The target is a PCI domain-containing protein from the Asgard group.

Target sequence: MARKPKVKRINCKKCGESWLPTEVPTNKEWTKMAPMPDSEGRVTIMMMATWSCPSCGKSTMGLKGKYKDEGTTGPSKKERIVEFIEKSDKKIPLTDIAAELTLSEENVEKALNAFVKMKTISGKIEDGYFIKE

Starting minibinder sequence: SIRRRYRRYRRLIYRLMRLLKRVERHMSERLFMELRSRLYDILSRLDYAREMYKGYKEEYEDPEEALKDIMDEMILIGLEIEDVEREIRRFQ

Backbone model:
Amino acid sequence: MARKPKVKRINCKKCGESWLPTEVPTNKEWTKMAPMPDSEGRVTIMMMATWSCPSCGKSTMGLKGKYKDEGTTGPSKKERIVEFIEKSDKKIPLTDIAAELTLSEENVEKALNAFVKMKTISGKIEDGYFIKE
Amino acid sequence: SIRRRYRRYRRLIYRLMRLLKRVERHMSERLFMELRSRLYDILSRLDYAREMYKGYKEEYEDPEEALKDIMDEMILIGLEIEDVEREIRRFQ
């Protein structure tokens, strides 16, 4: 069973009234999965709801809670490339990285340059190789 | 912006799906299904990134890290769209 979620107060945008999700009865409830797994590969289940503001009655939508599913998804494409580079020697052929990312060599170079600029990885490209720094 | 990039990539993906269908007769069934699957996977990842962007300030312990993850994903999505487009257009 997933752990109990951490929750925030709901604020009425009309009058500023504030309540915890458990203090006011909900009008509707539904769930959805969060878009991305966390760094440990766990999927977040978001519990959505609407409330009627206890002060003014305005319908207010918010997050009732969220929790982590104990199931594990595989690593993202970004995570796979970061791990691949970390496990590799200092000098890595771009063709090896292209195979790992399932990208053309031309676009691997673009991706790596962007990731260096974003500080996702550290290194530079020389003569068809990624050189770790 | 991420919202503008999402709309542009989504339009591109649907346009490529239509083009793929128009050129289906010029490729093997296996290649057609592979390219279609790649486009569906990219679309799913794109929609996933948009949902993360809509709630990232509230749903993650480190919103700045979440935003960086979204931006990195959008970069990969854009490049993957380019690769798939190039493959489809070889059959025009």
């Amino acid at each position: 069973m997933a752990r109990k979620p951490k929750v925030k107060r709901i604020n009425c945008k009309k009058c500023g009234e504030s309540w915890l999700p458990t203090e006011v009865p909900t009008n509707k409830e539904w769930t959805k999965m969060a878009p991305m797994p966390d760094s440990e590969g766990r999927v977040t289940i978001m519990m959505m709801a609407t409330w009627s503001c206890p002060s003014c009655g305005k319908s207010t939508m918010g997050l009732k809670g969220k929790y982590k599913d104990e199931g594990t998804t595989g690593p993202s494409k970004k995570e796979r490339i970061v791990e691949f580079i970390e496990k590799s020697d200092k000098k890595i052929p771009l063709t090896d990285i292209a195979a790992e990312l399932t990208l053309s060599e031309e676009n691997v170079e673009k991706a790596l340059n962007a990731f260096v600029k974003m500080k996702t990885i550290s290194g530079k490209i020389e003569d068809g190789y990624f050189i770790k720094e | 912006s991420i919202r503008r990039r999402y709309r542009r990539y989504r339009r591109l993906i649907y346009r490529l799906m239509r083009l793929l269908k128009r050129v289906e007769r010029h490729m093997s069934e296996r290649l057609f299904m592979e390219l279609r699957s790649r486009l569906y996977d990219i679309l799913s990842r794109l929609d996933y990134a948009r949902e993360m962007y809509k709630g990232y300030k509230e749903e993650y312990e480190d919103p700045e890290e979440a935003l960086k993850d979204i931006m990195d994903e959008m970069i990969l999505i854009g490049l993957e769209i380019e690769d798939v487009e190039r493959e489809i257009r070889r059959f025009q």

All structures and binding outcomes here are computational predictions, and none has been measured.

## Mutant 1: E80→D

With E80→D in the binder's third helix, computed binding goes down. In the starting design, which serves as the template, E80 forms a salt bridge with target K77 and rests against target L103. The mutant has no reliably modelled complex. Aspartate keeps the charge but is one methylene shorter, so reach probably matters here.

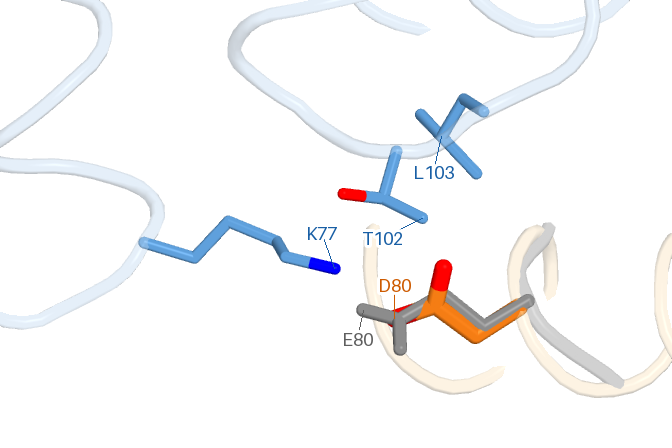
E80→D beside target K77, T102 and L103, with the old side chain gray, the new one orange and target residues blue. Each close-up shows one of several predicted models, with close polar atoms joined by dashes; the text goes by what most predictions agree on, which may be fewer bonds.

## Mutant 2: M52→F/E80→D

M52→F/E80→D is predicted to weaken binding. Binder M52, in helix 2, has no lasting target contact, and the mutant's placement is uncertain. The shorter acid could account for the loss alone, and phenylalanine does not rescue it.

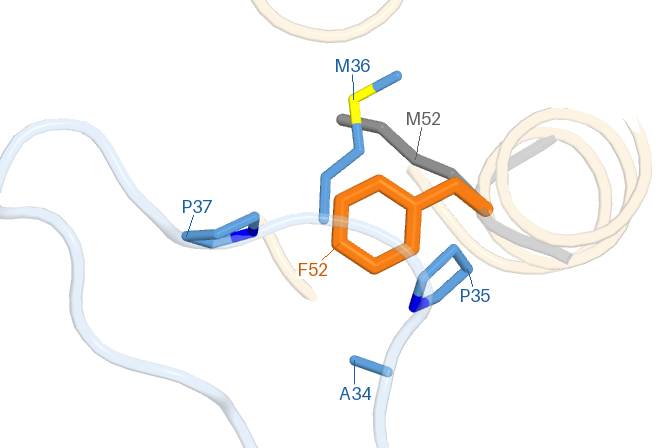
M52→F overlaid on the template complex, with target A34, P35, M36 and P37.

## Mutant 3: I75→Y

Predicted affinity falls sharply with I75→Y. Binder I75, in helix 3, sits against the small side chain of target A114. No convincing complex emerges with tyrosine, suggesting that its large, polar-tipped ring does not fit this spot.

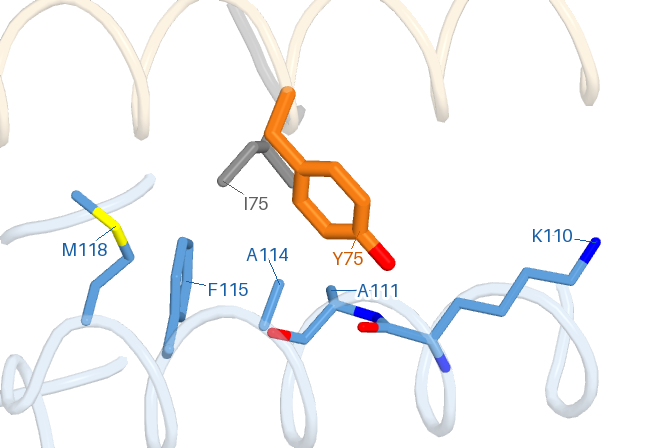
I75→Y overlaid on the template complex, with target K110, A111, A114, F115 and M118.

## Mutant 4: E58→K/Y60→W

E58→K/Y60→W leaves computed binding about the same and is not kept. Binder E58, in helix 2, only grazes target K8, and the lysine finds no stable partner. Neither aromatic residue at loop position 60 holds a target contact. The binder shifts, bringing its D41 near the like-charged target D38 at no evident net cost.

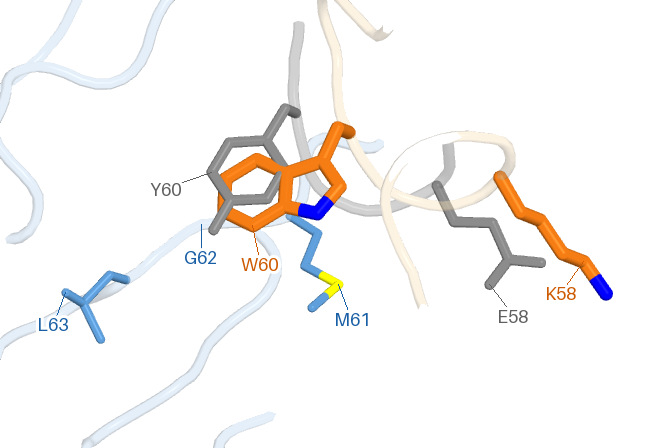
E58→K/Y60→W, with target M61, G62 and L63.

## Mutant 5: R38→S

R38→S is predicted to be tolerated, with no gain, so the template stays. Binder R38, in helix 2, brushes target T102. Serine gives up that touch and the binder moves, suggesting that the arginine contributes little.

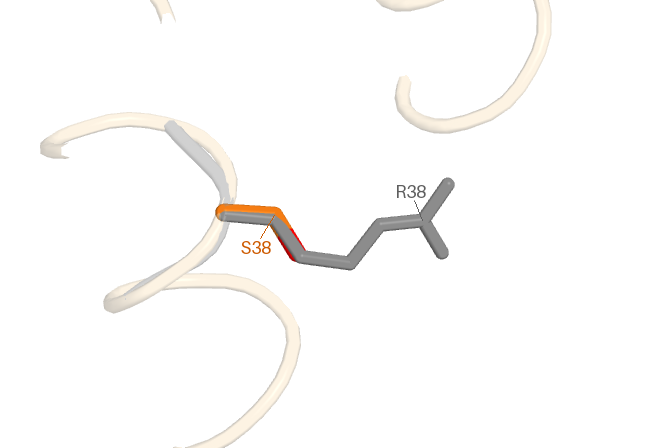
R38→S, with no target residue close enough to show.

## Mutant 6: D72→E

D72→E is predicted to strengthen binding, and this mutant becomes the template. Binder D72, in helix 3, lies against target K78 and F115, with a salt bridge to K78 and a hydrogen bond to T120. Glutamate preserves all of this and adds packing against target M118 and T120, plausibly through its extra methylene.

The binder also repositions, so its E59 gains a backbone-to-backbone hydrogen bond with target K6 and its D69 a salt bridge with target R3.

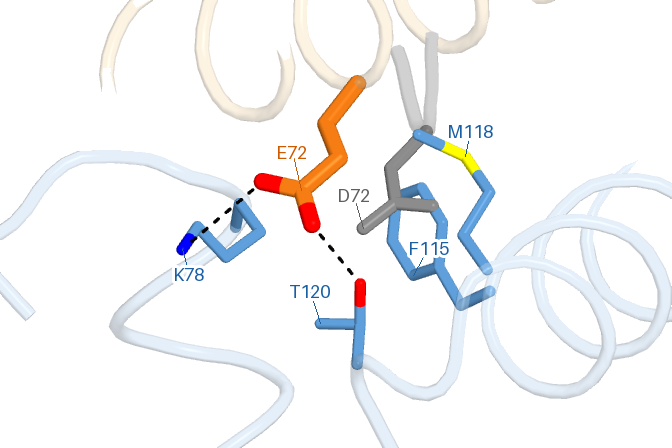
D72→E among target K78, F115, M118 and T120.

## Mutant 7: E65→W/L79→R

Computed binding goes down steeply for E65→W/L79→R. Binder E65 hardly reaches target M1, whereas L79, in helix 3, nestles against target N107, K110 and A111 and hydrogen-bonds to N107 through its backbone. The mutant cannot be placed reliably. Putting a positive charge in place of leucine beside target K110 is the likelier cause, though neither substitution is tested alone.

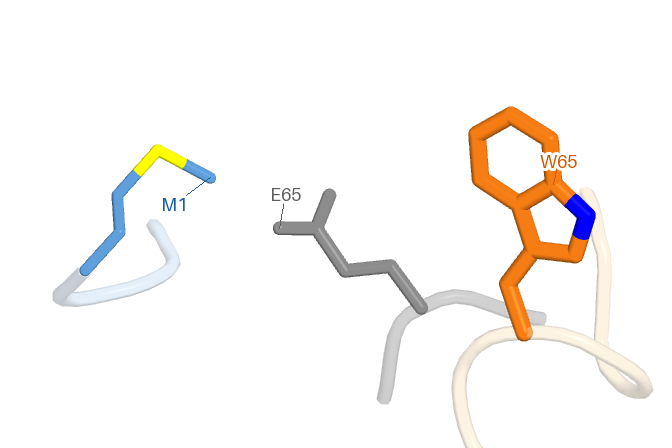
E65→W overlaid on the template complex, with target M1.

## Mutant 8: D83→L

D83→L is predicted to be severely damaging. Binder D83, in helix 3, hydrogen-bonds to the backbone and side chain of target S104, and to target N107. Leucine's side chain cannot make these bonds, which may explain why no dependable complex is found.

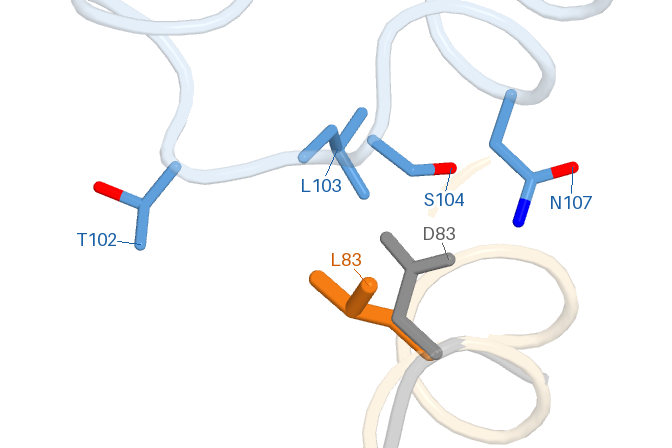
D83→L overlaid on the template complex, with target T102, L103, S104 and N107.

## Mutant 9: Y48→E/E61→W

With Y48→E/E61→W, predicted affinity rises, and both substitutions enter the template. Binder position 48, in helix 2, trades a glancing contact with target K66 for one with target K68. In the binder's loop, E61 leans on target K6, but W61 has no persistent partner.

As the binder shifts, its E59 loses the hydrogen bond to target K6, and its Y60 and D69 lose their interactions with target R3. An acid near a lysine may help, but the contacts do not explain the gain.

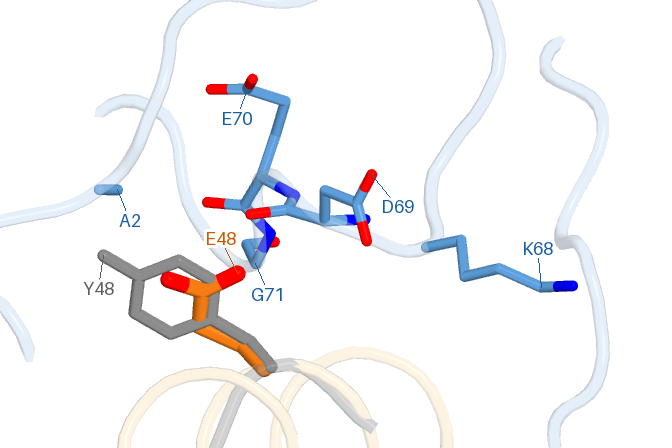
Y48→E, with target A2, K68, D69, E70 and G71.

## Mutant 10: D47→A/K68→Y

D47→A/K68→Y is predicted to weaken binding greatly. Binder D47, in helix 2, has no regular target partner. Binder K68, in helix 3, lies along target M118 and T120 and hydrogen-bonds to the M118 backbone. The mutant's placement is unresolved, and losing the flexible lysine donor is a plausible but unisolated cause.

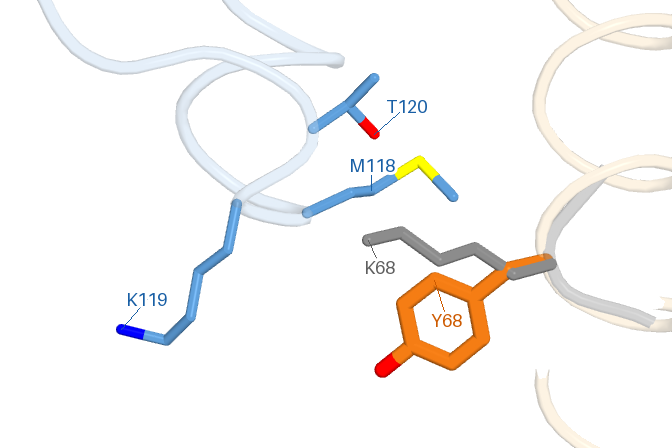
K68→Y overlaid on the template complex, with target M118, K119 and T120.

## Mutant 11: E48→L/L76→V

For E48→L/L76→V, predicted affinity falls far below the template's. Binder L76, in helix 3, spans target K77, K78 and F115, while valine reaches only K77 in the shifted complex. Binder position 48 also loses its faint contact with target K68. The lost packing at 76 probably matters more, although the pair does not separate the effects.

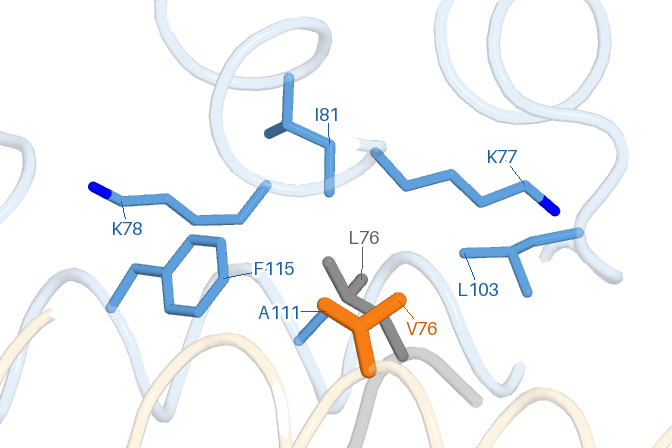
L76→V, with target K77, K78, I81, L103, A111 and F115.

## Mutant 12: R50→I/D62→N

Computed binding goes up with R50→I/D62→N, making this the new template. Neither binder position, 50 in helix 2 or 62 in the loop, consistently touches the target before or after. The binder settles differently, but direct contacts offer no explanation, and neither substitution can take the credit alone.

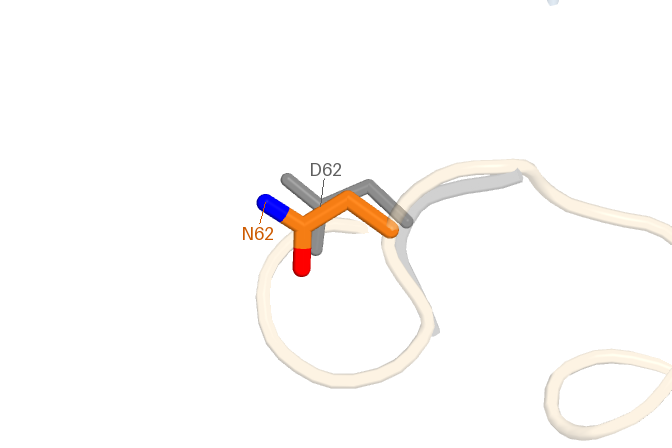
D62→N, with no target residue near enough to draw.

## Mutant 13: K68→I

K68→I makes predicted affinity fall steeply. The binder's lysine hydrogen-bonds to the target M118 backbone and packs against M118 and T120, whereas isoleucine merely skims M118 as the binder moves. This single substitution shows that position 68 matters in the models, probably for both its length and its donor group.

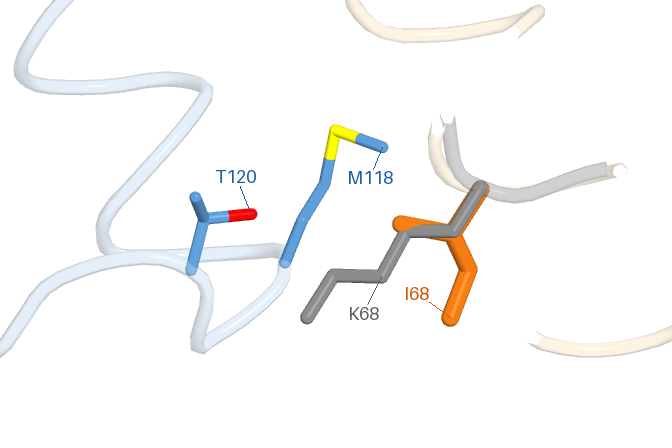
K68→I beside target M118 and T120.

## Mutant 14: E48→N/E82→Y

E48→N/E82→Y is predicted to be highly damaging. Binder E82, in helix 3, forms a salt bridge with target K110, which tyrosine replaces with slight contacts to target E106 and N107. Binder position 48 has no stable partner in either design. The complex shifts and binder W61 meets target K4, but the lost charge pair seems to outweigh this, although E82→Y is not tested alone.

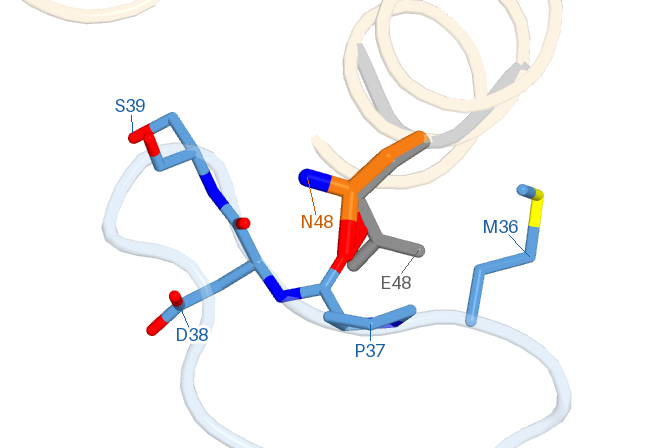
E48→N, with target M36, P37, D38 and S39.

## Mutant 15: Y40→Q/D69→L

Predicted affinity holds roughly level with Y40→Q/D69→L, and the template is unchanged. Binder position 40, in helix 2, makes no sustained target contact either way. In helix 3, the salt bridge from binder D69 to target K78 gives way to a light touch from leucine as the binder shifts. That bridge appears dispensable, perhaps because binder E72 also pairs with K78 in the template.

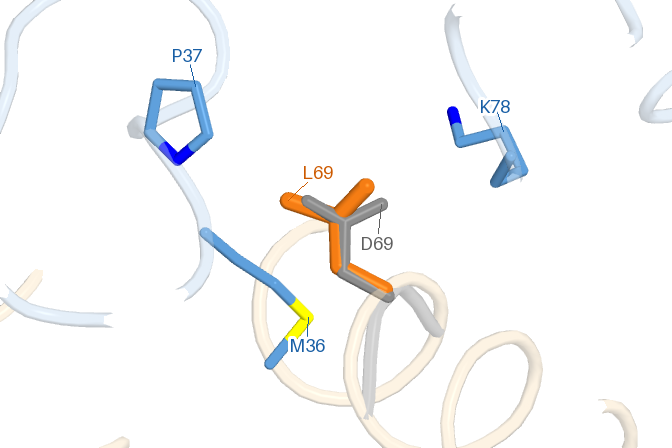
D69→L, with target M36, P37 and K78.

## Mutant 16: I75→V/D83→A

With I75→V/D83→A, computed binding goes down by a wide margin, and no trustworthy complex results. Valine shortens the side chain facing target A114, while alanine removes the carboxylate that bonds to target S104 and N107. The result agrees with D83→L, though valine may contribute too.

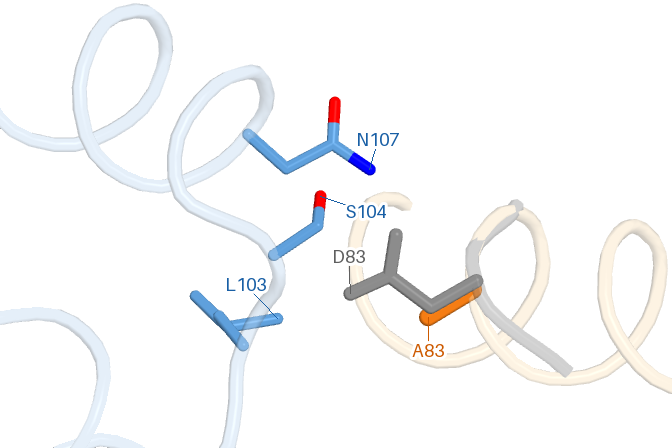
D83→A overlaid on the template complex, with target L103, S104 and N107.

## Mutant 17: I75→L

I75→L is predicted to weaken binding. Leucine still meets target A114 and also reaches F115, but binder E80 loses its packing against target L103. The different branching may disturb how helix 3 sits, so an added contact need not mean a better fit.

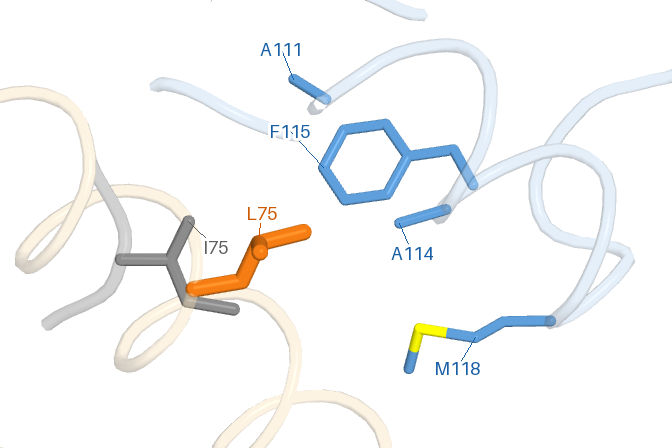
I75→L among target A111, A114, F115 and M118.

## The best design

Mutant 12 is the best overall, with predicted binding far stronger than the starting design's. It carries Y48→E/R50→I/E61→W/D62→N/D72→E.

Final sequence: SIRRRYRRYRRLIYRLMRLLKRVERHMSERLFMELRSRLYDILSRLDEAIEMYKGYKEEYWNPEEALKDIMEEMILIGLEIEDVEREIRRFQ

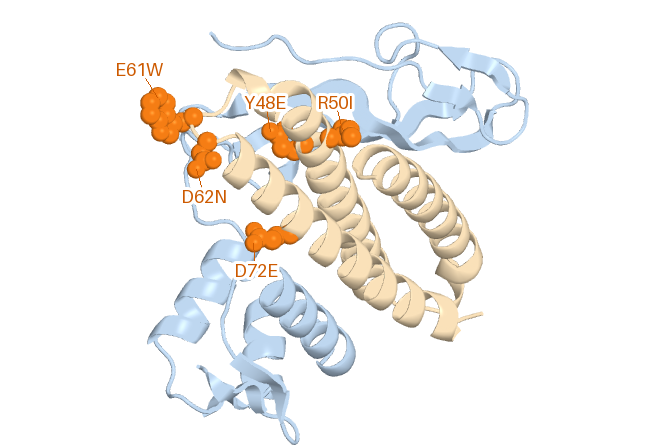
The final complex, with the target pale blue, the binder pale orange and side chains that differ from the start as orange spheres.

## What this target wants

The predictions favor an interface carried by binder helix 3, with an aliphatic center. Binder M71 covers target M118, I75 meets target A114, L76 spans target K77, K78, I81 and F115, and L79 lies against target N107, K110 and A111. Isoleucine is preferred to both leucine and tyrosine at 75.

Around this center, the models favor polar side chains with the right reach. These are lysine at 68 for the target M118 backbone, glutamate at 72 and 80 for target K78 and K77 respectively, and aspartate at 83 for target S104 and N107. Binder E82 pairs with target K110, and binder R86, which is never varied, with target E106.

The predictions argue against shortening the acids at 72 and 80 or putting hydrophobic residues at 68 and 83. Valine at 76, arginine at 79 and tyrosine at 82 also look unfavorable, though only from paired substitutions. Binder positions 38, 40, 58, 60 and 69 tolerate the changes tried. The pairs at 48/61 and 50/62 are predicted to be advantageous, but their contacts yield no rule for choosing side chains there.